User: The target is thiamine-phosphate synthase.

Target sequence: MRTLADRLRLYVIPDPAQGYGRPMAEQARLALEGGAGAIQLRHKEASSRDLYEEALEFRKLCRLHGALFIVNDRLDIALAAGADGVHLGAEDLSVAVVRRLAPKDFIIGATARTPEAAVEAEKTGADYLGVGAVFPTRSKKGTRVIGPEGLREVVQAVSLPCVAIGGITVEGVPEILRTGASGVAVIGAVAGASDIRAATMNFMRKLHVT

Starting minibinder: MPLTEEQRELLAANGYSEEDIEFYNELLSEADSDGGSEEDERHRARFAAVLAAAKNDPSFFKYFLRR

Backbone model:
Amino acid sequence: MRTLADRLRLYVIPDPAQGYGRPMAEQARLALEGGAGAIQLRHKEASSRDLYEEALEFRKLCRLHGALFIVNDRLDIALAAGADGVHLGAEDLSVAVVRRLAPKDFIIGATARTPEAAVEAEKTGADYLGVGAVFPTRSKKGTRVIGPEGLREVVQAVSLPCVAIGGITVEGVPEILRTGASGVAVIGAVAGASDIRAATMNFMRKLHVT
Amino acid sequence: MPLTEEQRELLAANGYSEEDIEFYNELLSEADSDGGSEEDERHRARFAAVLAAAKNDPSFFKYFLRR
Repeated sequence: MRTLADRLRLYVIPDPAQGYGRPMAEQARLALEGGAGAIQLRHKEASSRDLYEEALEFRKLCRLHGALFIVNDRLDIALAAGADGVHLGAEDLSVAVVRRLAPKDFIIGATARTPEAAVEAEKTGADYLGVGAVFPTRSKKGTRVIGPEGLREVVQAVSLPCVAIGGITVEGVPEILRTGASGVAVIGAVAGASDIRAATMNFMRKLHVT
Repeated sequence: MPLTEEQRELLAANGYSEEDIEFYNELLSEADSDGGSEEDERHRARFAAVLAAAKNDPSFFKYFLRR
């Protein structure tokens, strides 16, 4: 059985604004075929009905490939669609509240940009952290860039798996892994590629060699 | 199980659109679930239980909706 850290080695987030017109479910399928161990459904502009329908498709795809399926922000959709877990941004949603409401085995990811935030998320029940932005990126507006050293500080502060996010390229993977991060999360580097499967395979090769 | 009027009012008061409320009502109703799996029923039941628990603390709804 794959560990959570192993599944988080390559965490792909499809993007409704990219993908050459491909539906997000097709982006997810191609990423899973390329070896992604985790997929996040993030579609902030979707209606609740559309998001639920997408979540059902993602669940099916992820189960077929033995990959982790996480829904961004929407605990209600994650529970109703049977996702493996939810990812919580740094803003309003409390890890402690979600832990209390969610099933015992439900996976809770949380964003952390500082060691203090990381320690608090671990204490209140997060199962993994998304740590970034490590490099400059257009995928998240207004995000502070913490660099590889900022990533290292967060990784060293907790025992949870940490997934680096923000501006990560295949070339940057070795530096990320040297911090002790368990893996990388990517949006545009995969979703924006003309050949999503191949782009995903390139990340996986680098993550396995390094 | 359809949403009660109390539940509908609670959702509306916490920023759910009428479209969202009708979606949740459909999701929780058993009608025409001929093709639903036992697993899907368990997930919907889990969602319904969380909704019932949040009834007594409306602040939980701001954490369910995307912000």

Reply: Every structure and effect described here is computed, not measured.

User: The first trial gives the binder tyrosine in place of Phe23, histidine in place of Phe64 and glutamine in place of Arg67. Is it predicted to bind worse?

Reply: Yes, far worse, so the starting design remains the baseline. Phe23, in the binder's second helix, rests against the target's Ser48, Arg49 and Tyr52, and Phe64, in the fourth, against Leu75 and Asp76. The terminal Arg67 has no lasting contact. The variant cannot be placed reliably. Making two contacting rings more polar may be the problem, but no single mutation can be blamed.

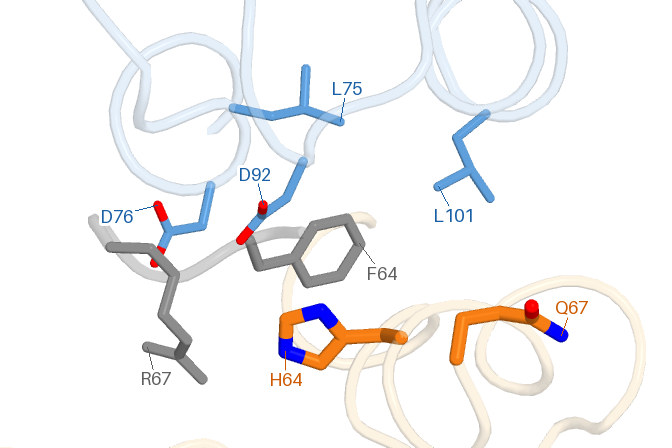
Histidine in place of Phe64 and glutamine in place of Arg67, overlaid on the earlier pose near the target's Leu75, Asp76, Asp92 and Leu101, with old side chains gray, new ones orange and target residues blue. Only one of the repeated predictions is pictured each time, with dashes for its possible hydrogen bonds; the text follows the consensus of the predictions, so the two can differ.

User: Characterise the predicted effect of valine in place of Arg44.

Reply: Neutral: binding is essentially unaltered, and the baseline stays. From the binder's third helix, either side chain only grazes the target's Tyr52 and Ala80, so the positive charge seems to contribute little.

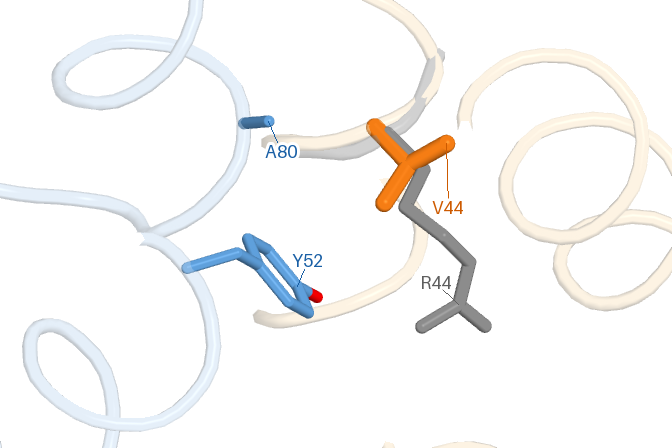
Valine in place of Arg44, beside the target's Tyr52 and Ala80.

User: What verdict would you give lysine in place of Arg66?

Reply: Neutral; predicted binding is flat, so arginine stays. From the fourth helix, it hydrogen-bonds to the target's backbone at His43, Lys44 and Ala46 and leans on Lys44 and Arg74. Lysine keeps none of this. Arginine's bonds may be offset by repulsion from the similarly charged Arg74.

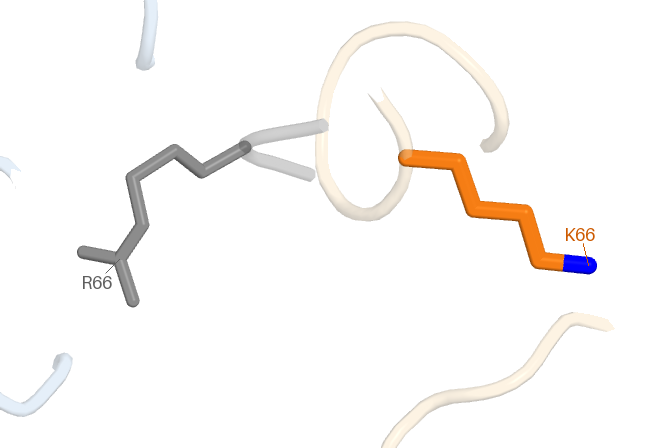
Lysine in place of Arg66, with the old binder overlaid on the new pose and no target residue near enough to draw.

User: What is the expected affinity change with glycine in place of Asp40?

Reply: None to speak of, and the baseline holds. Asp40, in the third helix, loses its salt bridge to the target's Arg59, but the binder's Glu39 picks up that arginine, which may compensate. The binder's His43 also gains a hydrogen bond to the backbone of target Ala80.

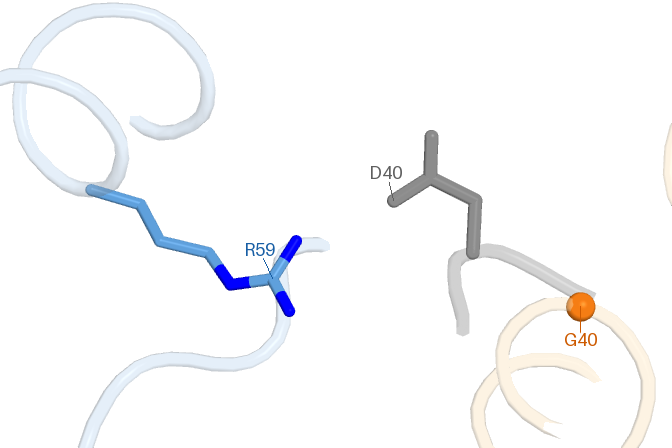
Glycine in place of Asp40, near the target's Arg59.

User: Is a variant with phenylalanine in place of Tyr16, Leu27 and Tyr63 predicted to bind worse?

Reply: No, about equally, so none is kept. Loop position 16 gives up a faint contact with the target's Asp76. Phe27, in the second helix, adds target Ala80 to Tyr52, and Phe63, in the fourth, adds Asp92 to Leu93. Meanwhile the binder's Val50 and Phe64 lose the target's Leu101 and Leu75, respectively, so gains and losses may cancel.

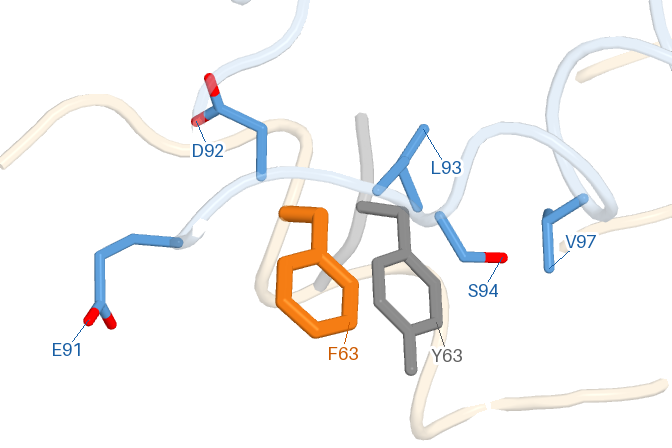
Phenylalanine in place of Tyr63, beside the target's Glu91, Asp92, Leu93, Ser94 and Val97.

User: How would you characterise aspartate in place of Glu26?

Reply: Favourable: predicted binding improves, and this becomes the baseline. Both acids reach from the second helix to form a salt bridge with the target's Arg49. With aspartate, the binder's Phe23 also meets target Ile77, and its Arg67 pairs with target Asp73. The shorter side chain may let the binder settle more snugly while keeping the charge pair.

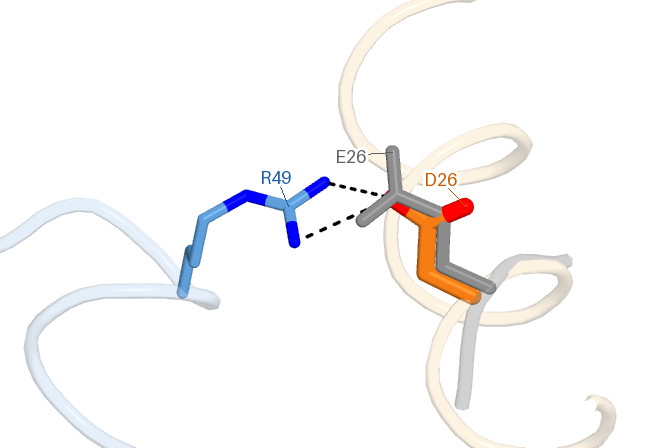
Aspartate in place of Glu26, with the target's Arg49.

User: What is your verdict on asparagine in place of Arg46, lysine in place of Phe47 and tyrosine in place of Arg67?

Reply: Unfavourable; predicted binding goes down, and all three are dropped. In the third helix, position 46 trades the target's Pro103 for a glancing contact with Ala80, and Lys47 abandons the phenylalanine's seat on target Asp76 and Ala80. Tyr67 loses the bridge to Asp73. The binder shifts, breaking its bridges to the target's Arg59 and Arg63. Putting a charge where a ring lay against the target is a plausible cause, though this trial does not isolate it.

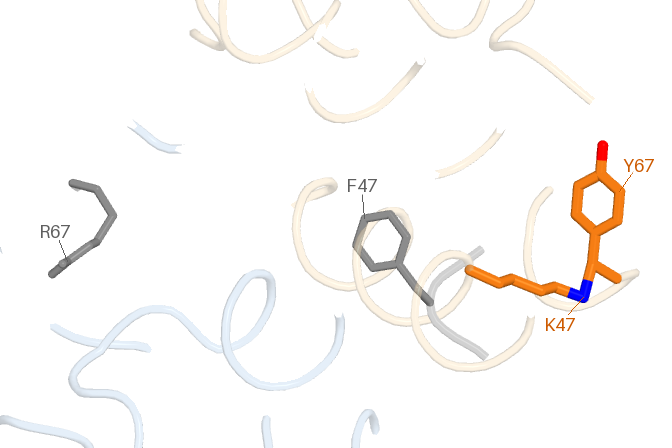
Tyrosine in place of Arg67 and lysine in place of Phe47, with the old binder overlaid on the new pose and no target residue within drawing range.

User: What affinity change is expected with glutamate in place of Asp26, alanine in place of Glu39 and tyrosine in place of Phe64?

Reply: A decrease, so the baseline stands. Glu26 still pairs with the target's Arg49 but undoes the earlier improvement, and Ala39 cannot form the bridge to target Arg63. Tyr64 gains hydrogen bonds to the target's Asp76 and to the backbone there and at Leu75. Its own effect cannot be separated from the other two.

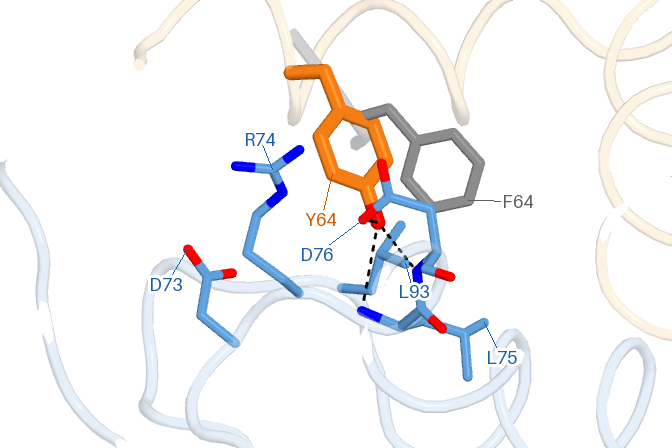
Tyrosine in place of Phe64, among the target's Asp73, Arg74, Leu75, Asp76 and Leu93.

User: Is proline in place of Leu27 predicted to weaken binding?

Reply: Yes, greatly, and leucine stays. Leu27 lies against the target's Tyr52, whereas the proline variant finds no dependable binding position. Proline lacks the backbone hydrogen that a helix needs, so it probably distorts the second helix, which also carries Phe23, Tyr24 and Asp26.

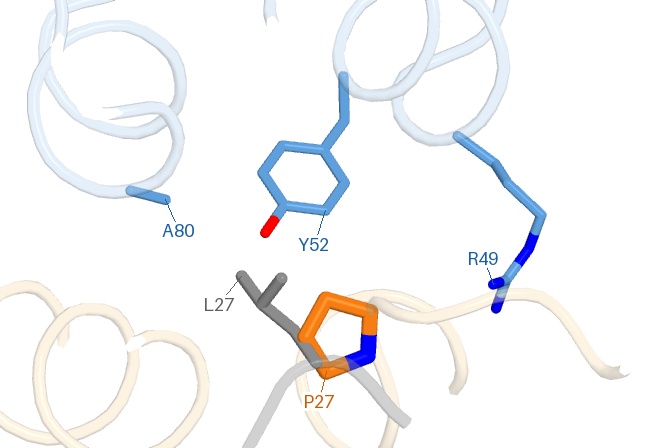
Proline in place of Leu27, near the target's Arg49, Tyr52 and Ala80.

User: Characterise the effect of aspartate in place of Phe60.

Reply: Neutral: modelled binding hardly moves, and the baseline is retained. This fourth-helix position exchanges a nonpolar contact with the target's Leu101 for a salt bridge with Arg100, while the binder's Arg67 loses target Asp73. With a leucine and an arginine side by side, this patch seems to accept either chemistry.

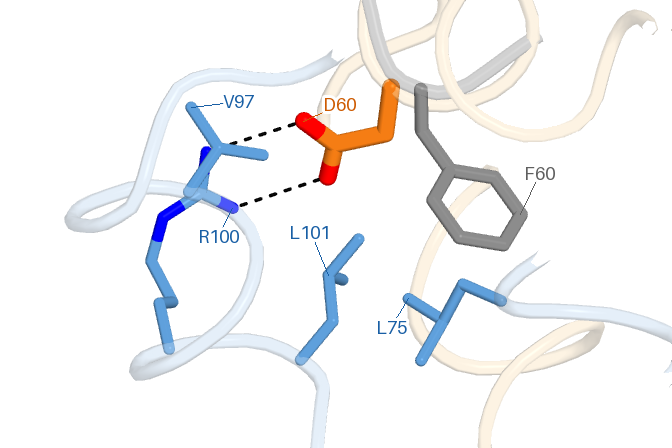
Aspartate in place of Phe60, near the target's Leu75, Val97, Arg100 and Leu101.

User: What verdict goes to glutamate in place of both Asp26 and Asp40, with tryptophan in place of His43?

Reply: Unfavourable; predicted binding falls, and nothing carries forward. Glu26 keeps the target's Arg49, but Glu40 lets go of Arg59. Trp43 lies on target Leu79 and Ala80, where histidine met Gly82. The binder's Phe47 loses Asp76 and Ala80, and its Glu39 loses Arg63. The bulky ring may crowd the third helix, although the return to Glu26 could also account for the decline.

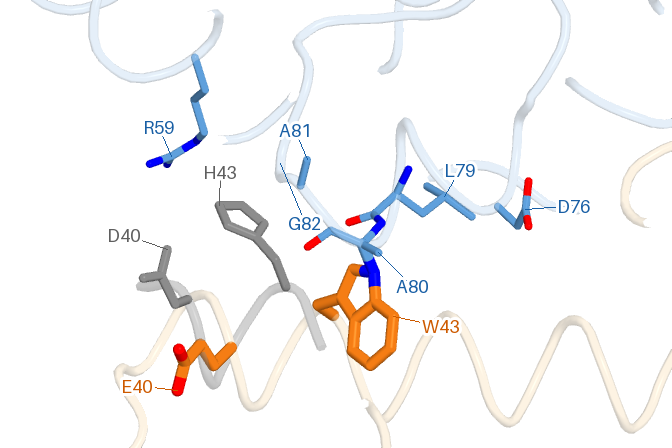
Tryptophan in place of His43 and glutamate in place of Asp40, with the target's Arg59, Asp76, Leu79, Ala80, Ala81 and Gly82.

User: What is the expected affinity change for leucine in place of Phe60?

Reply: Next to none, so phenylalanine remains. Leucine only brushes the target's Val97 and Leu101, where the ring sat against Leu101. Together with the aspartate result, this suggests that the baseline depends little on a ring here.

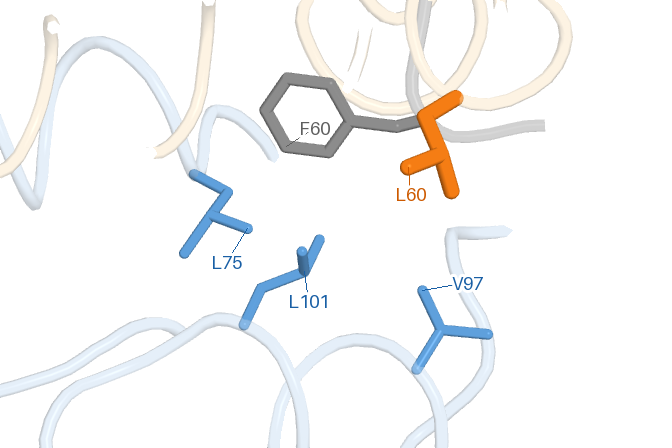
Leucine in place of Phe60, beside the target's Leu75, Val97 and Leu101.

User: Is binding predicted to be worse with histidine in place of Tyr24, leucine in place of Phe64 and tyrosine in place of Arg67?

Reply: Yes, much worse, and the variant is set aside. In the baseline, Tyr24 hydrogen-bonds from the second helix to the target's Asp76, Phe64 covers Leu75 and Asp76, and Arg67 pairs with Asp73. No trustworthy arrangement emerges for the variant. All three mutations disturb contacts with one short stretch of the target, which suggests that it anchors the binder.

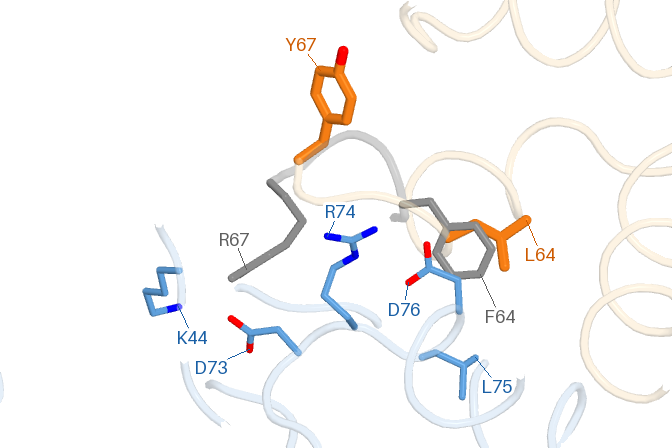
Tyrosine in place of Arg67 and leucine in place of Phe64, overlaid on the earlier pose near the target's Lys44, Asp73, Arg74, Leu75 and Asp76.

User: Characterise asparagine in place of His43, phenylalanine in place of Val50 and alanine in place of Leu65.

Reply: Favourable: predicted binding improves, and all three enter the baseline. Asn43 keeps the contact with the target's Gly82, and position 65 stays clear of the target. In the third helix, Val50 reached only target Leu79, whereas Phe50 spans Leu75, Asp76 and Leu79. The binder's Arg46 also gains a salt bridge to target Asp105. Fuller coverage of the leucines is an attractive explanation, but the credit belongs to the set.

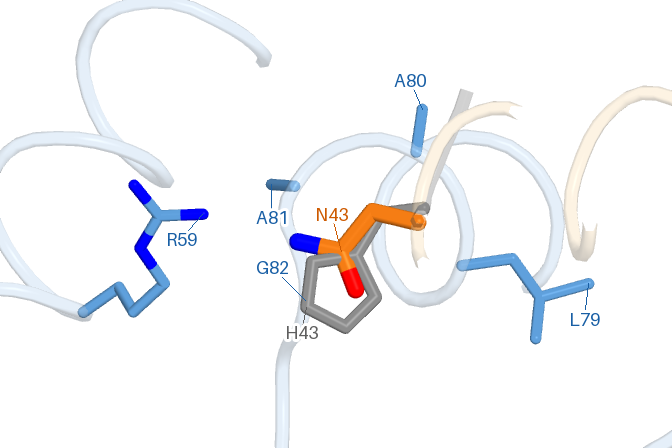
Asparagine in place of His43, near the target's Arg59, Leu79, Ala80, Ala81 and Gly82.

User: What verdict would you give phenylalanine in place of Leu27 by itself?

Reply: Neutral; computed binding is level, so leucine is kept. The ring retains the target's Tyr52 and adds Ala80, as it did before, to no evident benefit. Either hydrophobic, helix-compatible side chain appears sufficient.

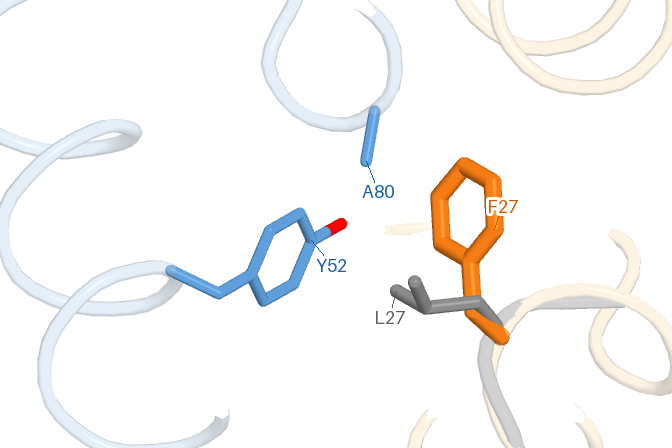
Phenylalanine in place of Leu27, beside the target's Tyr52 and Ala80.

User: What affinity change is expected from tyrosine in place of Phe64 alone?

Reply: An increase, making this the baseline. Phe64 lay against the target's Arg74, Leu75, Asp76 and Leu93. Tyr64 keeps Arg74 and hydrogen-bonds to target Ser48, while the binder's Phe60 gains Asp76. The hydroxyl seems to suit this partly polar site. Its earlier appearance in a variant predicted to be weaker came with a different baseline, two other mutations and different hydrogen-bond partners.

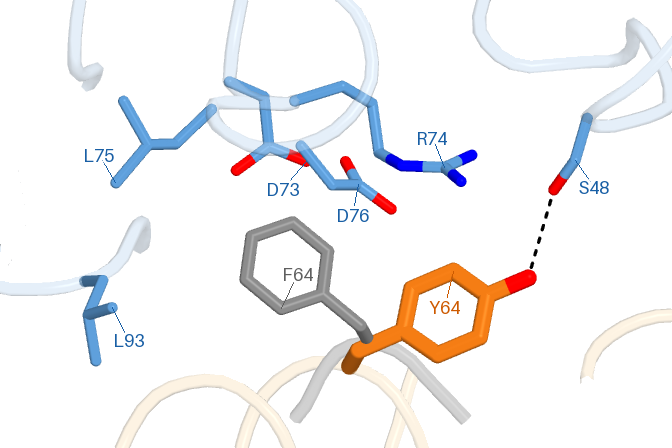
Tyrosine in place of Phe64, among the target's Ser48, Asp73, Arg74, Leu75, Asp76 and Leu93.

User: Is a variant with glutamine in place of Asn14, lysine in place of Ser29 and tyrosine in place of Arg46 predicted to bind worse?

Reply: Yes, far worse, so the baseline is unchanged. Positions 14 and 29, in the first and second helices, hold no contact before or after. Tyr46 keeps the target's Pro103 and adds Leu79 and Ala102, but forfeits the salt bridge to Asp105. The binder's Asp57 also loses its bridge to target Arg100. Those lost charge pairs may matter, though indirect effects from the other two mutations remain possible.

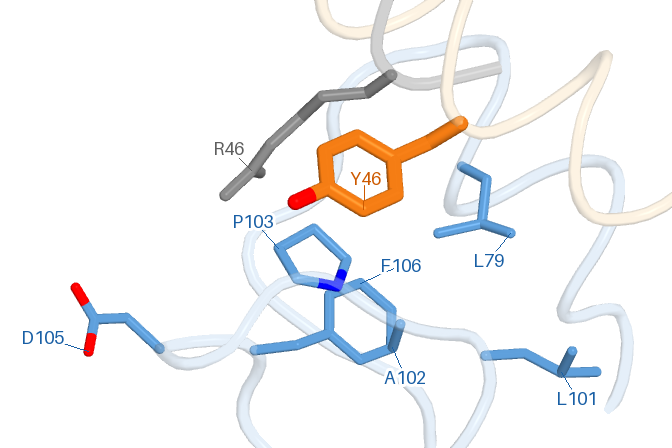
Tyrosine in place of Arg46, near the target's Leu79, Leu101, Ala102, Pro103, Asp105 and Phe106.

User: Which design comes out best, and what does this target want from a binder?

Reply: The best carries Asp26, Asn43, Phe50, Tyr64 and Ala65. It is predicted to bind far better than the starting design, with a confidently modelled interface.

Final sequence: MPLTEEQRELLAANGYSEEDIEFYNDLLSEADSDGGSEEDERNRARFAAFLAAAKNDPSFFKYYARR

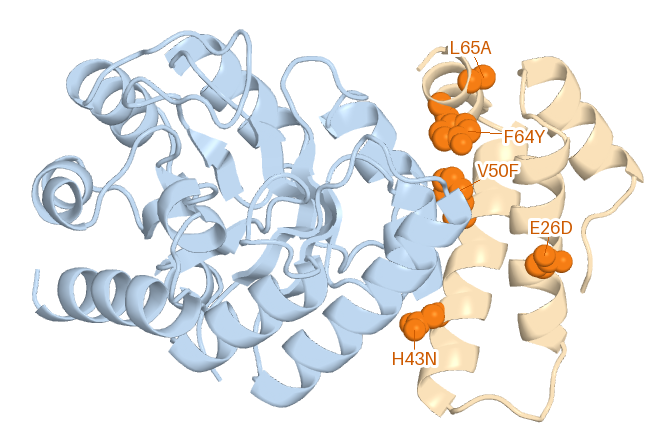
The whole final complex, with the target pale blue, the binder pale orange and the side chains that differ from the start as orange spheres.

The predictions favor aromatic side chains around the target's stretch from Asp73 to Ala80. The binder's Phe47, Phe50 and Phe60 cover its leucines, Asp76 and Ala80 between them, while Tyr24 and Tyr64 hydrogen-bond to target Asp76 and Ser48. Beside these, Phe23 and a hydrophobic residue at 27 rest on the target's Tyr52.

Around that core, they favor complementary charges: a short acid at binder position 26 for the target's Arg49, Glu39 for Arg59 and Arg63, Asp57 for Arg100, and arginines at 46 and 67 for Asp105 and Asp73. Binder positions 40, 44, 60 and 66 tolerate the substitutions tried on earlier baselines.

The predictions argue against proline in the second helix. With less certainty, since these mutations come in groups, they also disfavor tryptophan at 43, removing Arg46, and replacing the rings at 24, 47 or 64 with smaller or charged side chains.